Fitting a minibinder to the ribonuclease P protein

How does a small protein grip a surface crowded with positive charge? This site on the ribonuclease P protein component from Actinomycetes combines beta strands with arginine-rich helices. Arginine is long, flexible and comfortable in water, so a binder has to make up for the water it displaces and the motion it restricts.

The target sequence: MLPRAHRMVDPADFRTTSRQGARAGTPLVVVHCRTDEDPHGCLVGFVVPKREIKRATGRNRVKRQLRHLMRERLAHIPSGTHIVIRANAAALESSYEELGNQLDNALGRALRKCRTRRSTSLPQQADNGARQ

The starting binder, 89 residues long: GPNIKEYEVKAEGVSEDDIVVFVYDQAEKAVAAILGKPIEEFDSELREKDGKYYVKVEVDGKSFLFVVSEKEDRIYSFKLLSEEELENQ

Modelled complex:
Amino acid sequence: MLPRAHRMVDPADFRTTSRQGARAGTPLVVVHCRTDEDPHGCLVGFVVPKREIKRATGRNRVKRQLRHLMRERLAHIPSGTHIVIRANAAALESSYEELGNQLDNALGRALRKCRTRRSTSLPQQADNGARQ
Amino acid sequence: GPNIKEYEVKAEGVSEDDIVVFVYDQAEKAVAAILGKPIEEFDSELREKDGKYYVKVEVDGKSFLFVVSEKEDRIYSFKLLSEEELENQ
């Protein structure tokens, strides 16, 4: 089980990650990722919307699968990273292996994108955007 | 007239905490309609500025930028920017 200190529970953290983070998607999952300068561990949240998966038993199964997959990946997530994983309807019918593969794809792209935004801030200074 | 470049959508049954996700979802659906096929892998980002949302969706090496405004209570207007509109000075 993930330490409770790494579990995103505050609705404000979910909102901030969605509003200020990078987003990457596949047919099965969407990943929001935000990085700040907090030196402590990461926060991971899970969203399985009722509008995507109507039955509670299905939502609980998908959330449990995603939680287990992320538990196995936690050591590879940089400090100060906030992640929200949202399931799409197709996740209900996917195999565990395919869900893990698509999660890795979306997670990798989201992580690279939120880190690249910080790494490229100097080339994105106003001189490039100030041309007229 | 019917114009995929500008349309309105009501956020029915969407909590205030989920409005940003709704905006993302609608922009991504519009890109699928523009491309005429389901999108599989996509990247997107959203910025809030001056009471509007700016949503960029990237699929298959193409980028689509939407400007999104709330017109009335929970009715959102989406406008896809063209290259001409981006170059307008």

At the outset, the binder's second strand forms backbone hydrogen bonds with target Arg23 and Gly25, while its first helix lies against target Arg15, Arg19, Arg23 and His32. All structures and binding changes here are computed, and none is confirmed by measurement. Each mutant is built from and compared with the baseline, the best design so far.

Mutant 1. Binder Arg47, on the second strand, makes no lasting contact with the target. Should we expect Arg47Glu to boost binding? Result: No, expect a decline. Glu47 makes no lasting contact either, so the contacts leave the loss unexplained. Extra negative charge is evidently no automatic gain against a positive target.

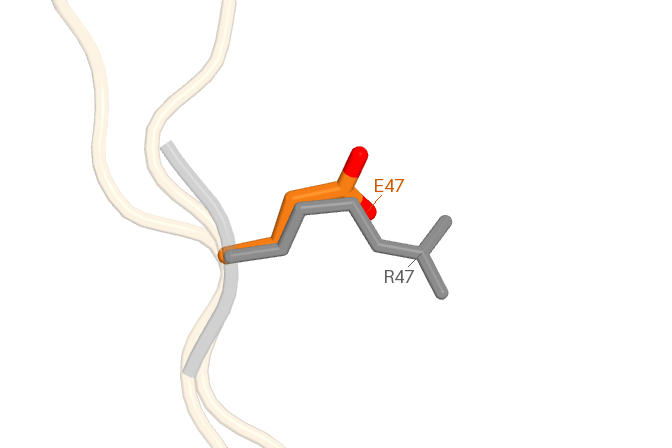
Arg47Glu, with no target residue near enough to draw; close-ups show old side chains in gray, new ones in orange and target residues in blue. Dashes in these pictures mark polar contacts in a single prediction; the text follows the consensus of the predictions, so the two can differ.

Mutant 2. Binder Glu40, in a loop, rests on target Pro27. Binder Phe42, on the second strand, lies against target Gly25 and Val30, and its backbone hydrogen-bonds to Gly25 and Arg109. Would you expect Glu40Asp with Phe42Met to loosen the hold? Result: Yes, the predicted hold loosens. Asp40 still touches Pro27, but Met42 keeps only the backbone bond to Gly25. New contacts, including a salt bridge from binder Glu41 to target Arg109, do not compensate. Losing the aromatic ring is a plausible cause, though the two mutations cannot be separated.

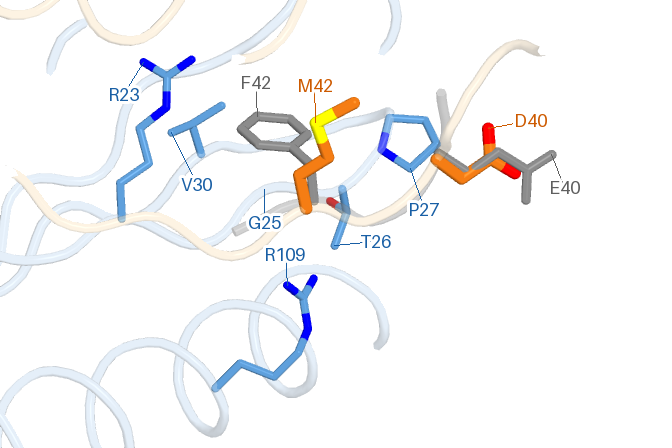
Glu40Asp and Phe42Met beside target Gly25, Pro27, Val30 and Arg109.

Mutant 3. On the binder's first helix, Val20 leans on target Arg19, and Tyr24 on target Arg23 and His32. Is Val20Glu with Tyr24Glu likely to hurt the interaction? Result: Yes, it is predicted to hurt badly. The mutant cannot be placed reliably on the target, so its contacts are unknown. One or both positions may need a nonpolar surface, since burying a carboxylate means stripping away tightly held water.

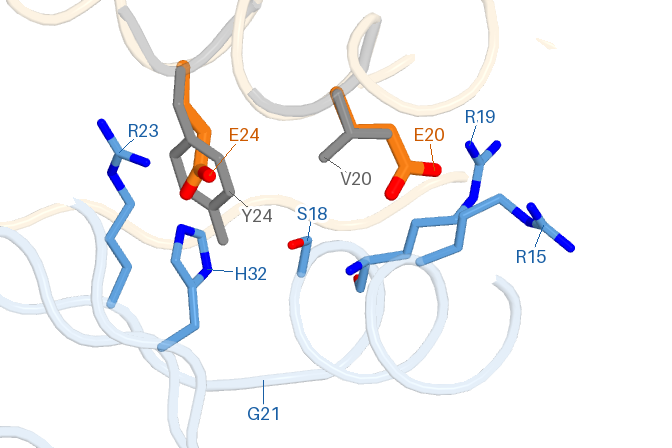
Val20Glu and Tyr24Glu, overlaid on the baseline pose, with target Arg19, Arg23 and His32.

Mutant 4. Binder Tyr7 and Ser77, on the first and fifth strands, have no stable target partners. In which direction does Tyr7Phe with Ser77Lys push binding? Result: Nowhere much; predicted binding stays put. The binder shifts its position on the target, but neither new residue joins the interface, which probably explains the indifference.

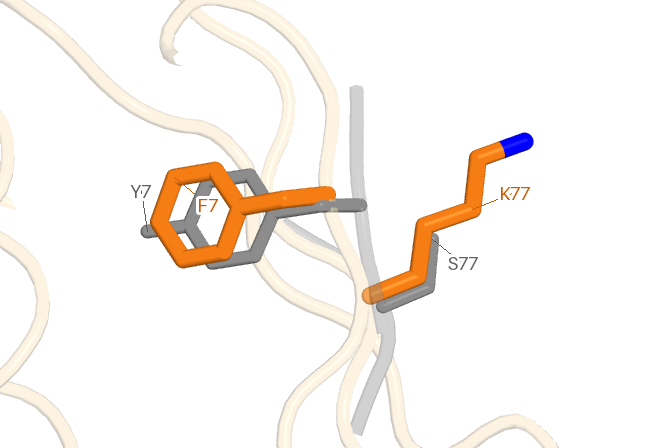
Tyr7Phe and Ser77Lys, with no target residue in drawing range.

Mutant 5. Gln89 ends the binder chain and does not engage the target. Does Gln89Glu cost us anything? Result: No real cost; computed binding holds. Glu89 is likewise unengaged, presumably leaving its charge without a partner. Binder Asp43 loses its contact with target Lys113 at no evident price.

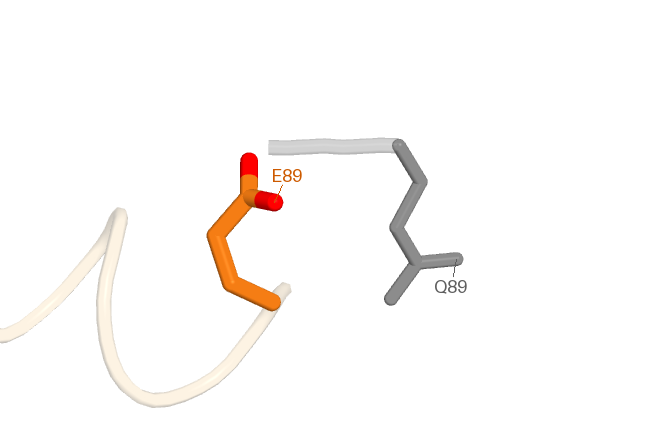
Gln89Glu, with the baseline binder overlaid on the new pose and no target residue close by.

Mutant 6. Binder Glu28, on the first helix, forms a salt bridge with target Arg23. Should we expect Glu28Ser to boost binding? Result: No, expect a steep decline. Ser28 only grazes Arg23. Binder Phe42 gains contact with that arginine, while binder Asp17 loses its packing against target Arg15. Serine has neither glutamate's charge nor its reach, so the missing salt bridge is the likely cause.

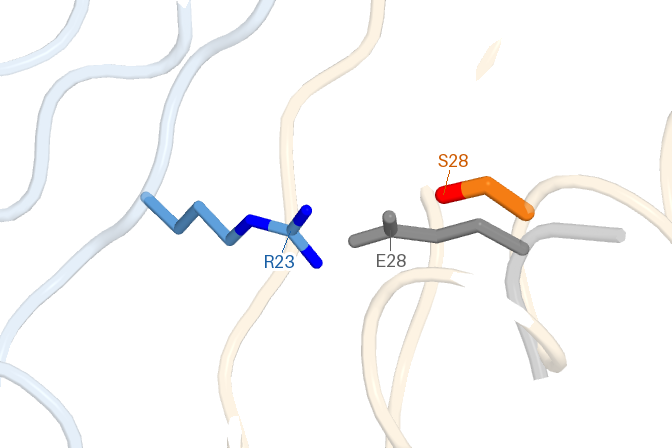
Glu28Ser beside target Arg23.

Mutant 7. Binder Phe42 covers target Gly25 and Val30, while binder Gln89 has no regular partner. Would you expect Phe42Tyr with Gln89Glu to loosen the hold? Result: No, the modelled hold is about the same. Tyr42 loses Val30 but keeps the Gly25 packing and both backbone hydrogen bonds, and binder Ser44 now presses against target Arg23. Glu89 stays uninvolved. Retaining an aromatic ring seems to preserve the fit.

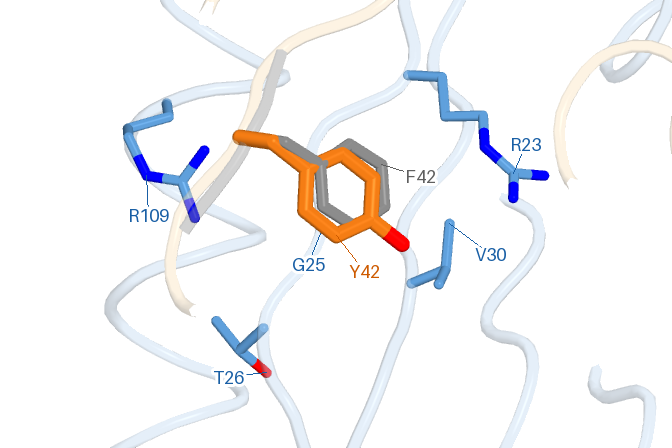
Phe42Tyr among target Arg23, Gly25, Thr26, Val30 and Arg109.

Mutant 8. Binder Glu41, in the loop before the second strand, hydrogen-bonds to target Asn105. Is Glu41Gln likely to hurt the interaction? Result: No, the predicted interaction hardly changes. Gln41 trades that bond for packing against target Arg109, and binder Glu40 slips off target Pro27. Neither the charge nor the hydrogen bond at position 41 appears essential.

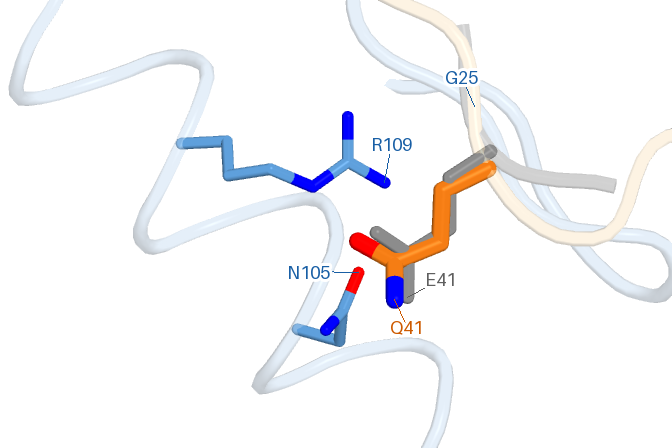
Glu41Gln with target Gly25, Asn105 and Arg109.

Mutant 9. Binder Glu40 sits against Pro27 in a target loop. In which direction does Glu40Lys push binding? Result: Upward in the prediction, and this mutant becomes the baseline. Lys40 touches the same proline and gains no new partner. Its longer hydrocarbon stem may suit the proline ring, but the contacts alone do not account for the gain.

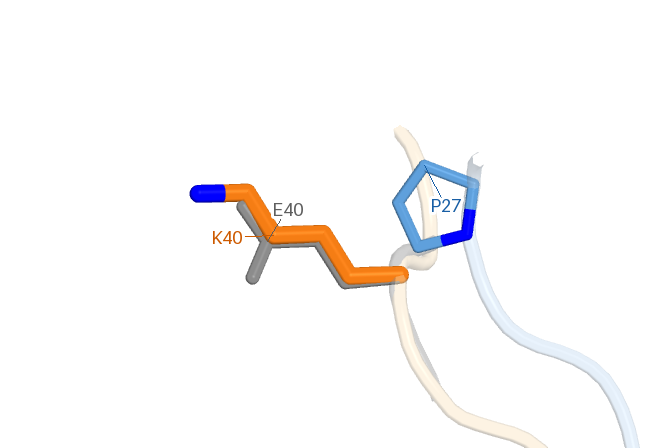
Glu40Lys beside target Pro27.

Mutant 10. Binder Glu83, on the second helix, has no consistent contact with the target. Does Glu83Ile cost us anything? Result: No, binding is expected to hold about level. Ile83 also stays out of the interface, so its hydrophobic side chain probably finds nothing on the target to cover.

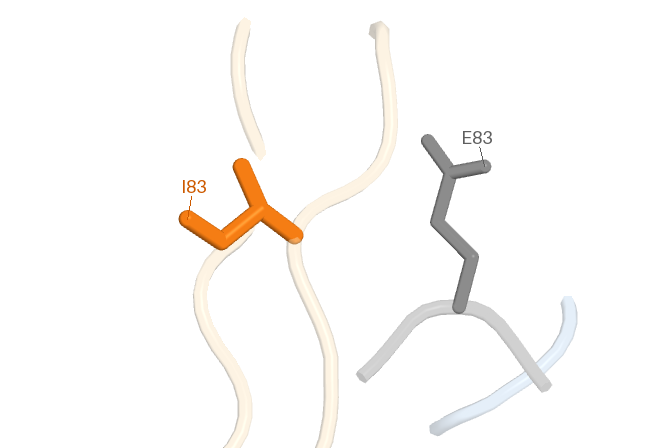
Glu83Ile, with the baseline binder overlaid on the new pose and no target residue near enough to show.

Mutant 11. Binder Lys40 rests on target Pro27. Should we expect Lys40Ser to boost binding? Result: No, expect a decline, so Lys40 stays. Ser40 still meets the proline, which suggests that merely touching it is not enough. Lysine's length or its charge could be what matters.

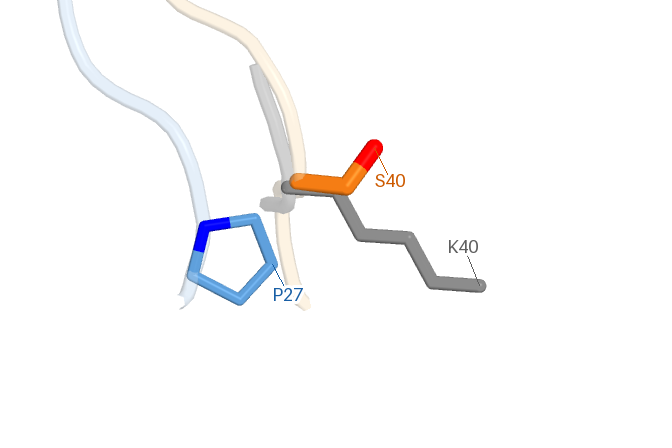
Lys40Ser beside target Pro27.

Mutant 12. Binder Leu46, on the second strand, only brushes target Arg19. Would you expect Leu46Glu to loosen the hold? Result: Yes, the predicted hold loosens sharply. No trustworthy bound arrangement emerges, and the faint original contact cannot explain so large a loss. Leucine may support the binder's own packing, or occupy a sheltered spot where a charge is costly.

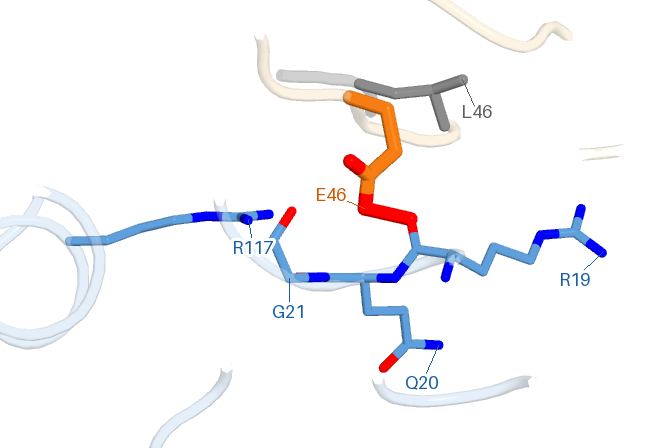
Leu46Glu with target Arg19, Gln20, Gly21 and Arg117.

Mutant 13. The baseline still has Leu46, with its glancing contact to target Arg19. Is Leu46Met likely to hurt the interaction? Result: No, the computed interaction stays much the same. Met46 touches Arg19 just as lightly. With methionine tolerated and glutamate heavily penalized, hydrophobic character looks more important here than exact shape.

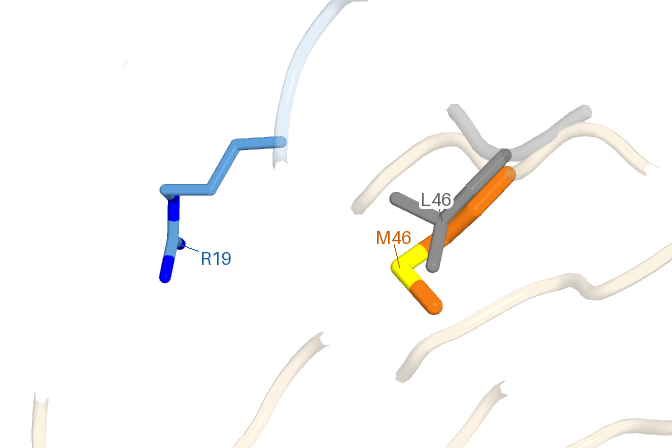
Leu46Met beside target Arg19.

Mutant 14. In the current baseline, binder Phe42 lies over target Gly25, with its backbone bonded to Gly25 and Arg109. Binder Gln89 remains outside the interface. In which direction does Phe42Trp with Gln89Trp push binding? Result: Predicted binding moves upward, and both mutations join Lys40 in the baseline. Trp42 keeps those contacts and extends onto target Thr26, although binder Lys40 leaves target Pro27. Glycine has no side chain, so it exposes a patch of backbone that a broad indole ring may cover well. Trp89 finds no steady partner, making Trp42 the likelier contributor, but neither mutation is tested alone.

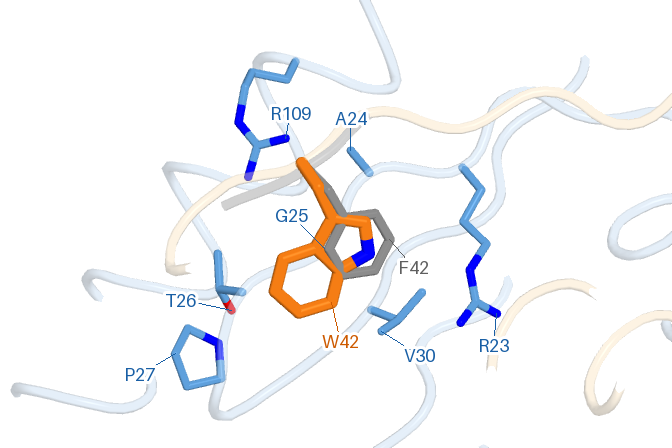
Phe42Trp with target Gly25, Thr26, Pro27, Val30 and Arg109.

Mutant 15. Binder Asp17, on the first helix, lies against target Arg15 and pairs with its charge. Binder Glu48, on the second strand, forms a salt bridge with target Arg19. Does Asp17Glu with Glu48Leu cost us anything? Result: Yes, predicted binding drops. Glu17 preserves the Arg15 contacts, whereas Leu48 lets go of the target. A new salt bridge from binder Asp25 to target Arg86 does not make up the difference. The broken Arg19 pairing is the natural suspect, though Glu17 may share the blame.

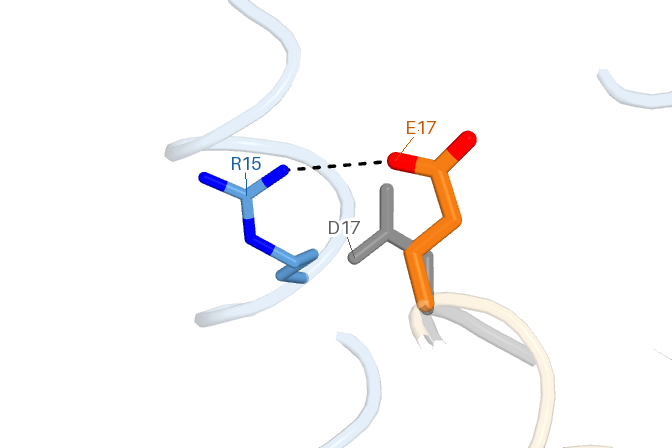
Asp17Glu beside target Arg15.

Mutant 16. Binder Glu41 now hydrogen-bonds to target Asn105 and nestles against both Asn105 and Arg109. Binder Glu45, on the second strand, just reaches target Arg117. Should we expect Glu41Gln with Glu45Gln to boost binding? Result: No, expect little change. Gln41 keeps the same contacts, as a similarly sized amide can, and Gln45 has no lasting partner. Neither acid was in a salt bridge, which may be why both charges are dispensable.

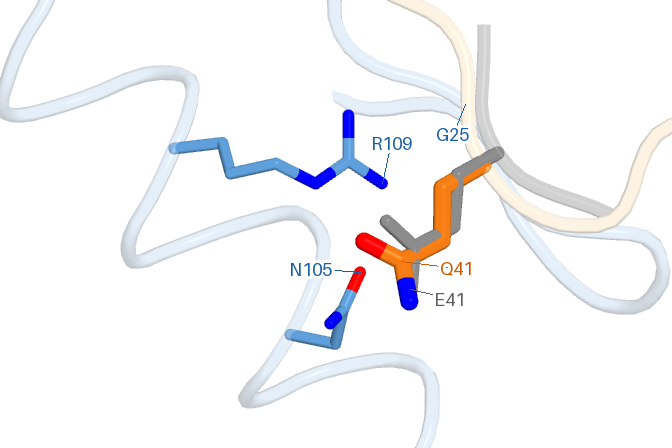
Glu41Gln near target Gly25, Asn105 and Arg109.

Mutant 17. Binder Glu28 still forms its salt bridge with target Arg23. Would you expect Glu28Thr to loosen the hold? Result: Yes, the modelled hold weakens greatly. Thr28 scarcely reaches the arginine. Two short, neutral replacements now give the same outcome, strengthening the inference that this salt bridge anchors the helix.

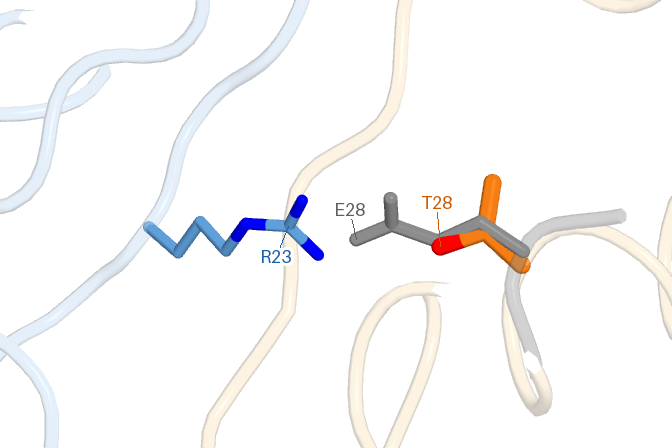
Glu28Thr beside target Arg23.

Mutant 18. Binder Glu41 contacts target Asn105 and Arg109, while binder Glu84, on the second helix, has no stable target partner. Is Glu41Gln with Glu84Lys likely to hurt the interaction? Result: No, it is predicted to stay about the same. Gln41 gives up its packing against Asn105 but retains the hydrogen bond and the Arg109 contact. Lys84 stays off the target, which probably explains why reversing that charge is tolerated.

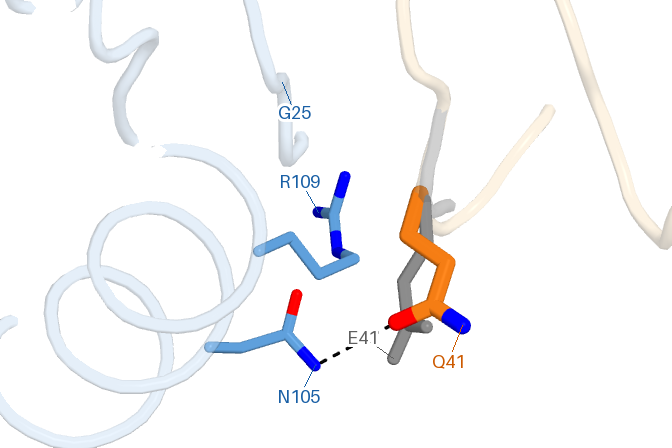
Glu41Gln alongside target Gly25, Asn105 and Arg109.

The best design overall is mutant 14, which carries Glu40Lys, Phe42Trp and Gln89Trp. It is predicted to bind better than the starting design, and its interface is modelled with confidence.

Its sequence: GPNIKEYEVKAEGVSEDDIVVFVYDQAEKAVAAILGKPIKEWDSELREKDGKYYVKVEVDGKSFLFVVSEKEDRIYSFKLLSEEELENW

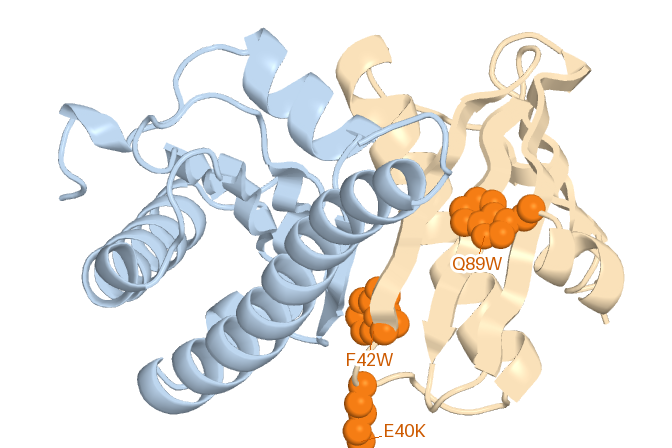
The whole final complex, with the target in pale blue, the binder in pale orange and the side chains changed by Glu40Lys, Phe42Trp and Gln89Trp as orange spheres.

So what does this target want? The predictions favor acids placed where they can pair with particular arginines. Binder Glu28, which shares target Arg23 with binder Asp25, has the strongest support. Binder Glu48 opposite target Arg19 probably matters too. Binder Asp17 and Asp43 pair with target Arg15 and Arg109, respectively, though no mutant removes either charge.

The predictions also favor a binder strand that bonds to the target's backbone through positions 42 and 44, with an aromatic ring at 42 over target Gly25. Tryptophan looks the most promising, with the caveat that it arrives together with Trp89. Elsewhere on the binder, lysine fares best of the residues tried at 40, position 46 suits leucine or methionine, and Val20 and Tyr24 supply packing against the target's arginines. Position 41 accepts an acid or an amide.

The changes to avoid, by these predictions, are short neutral residues at binder position 28, and glutamate at 46, at 47, or at 20 and 24 together. Even against so positive a surface, negative charge seems to pay only where it finds a partner and leaves the nonpolar packing intact.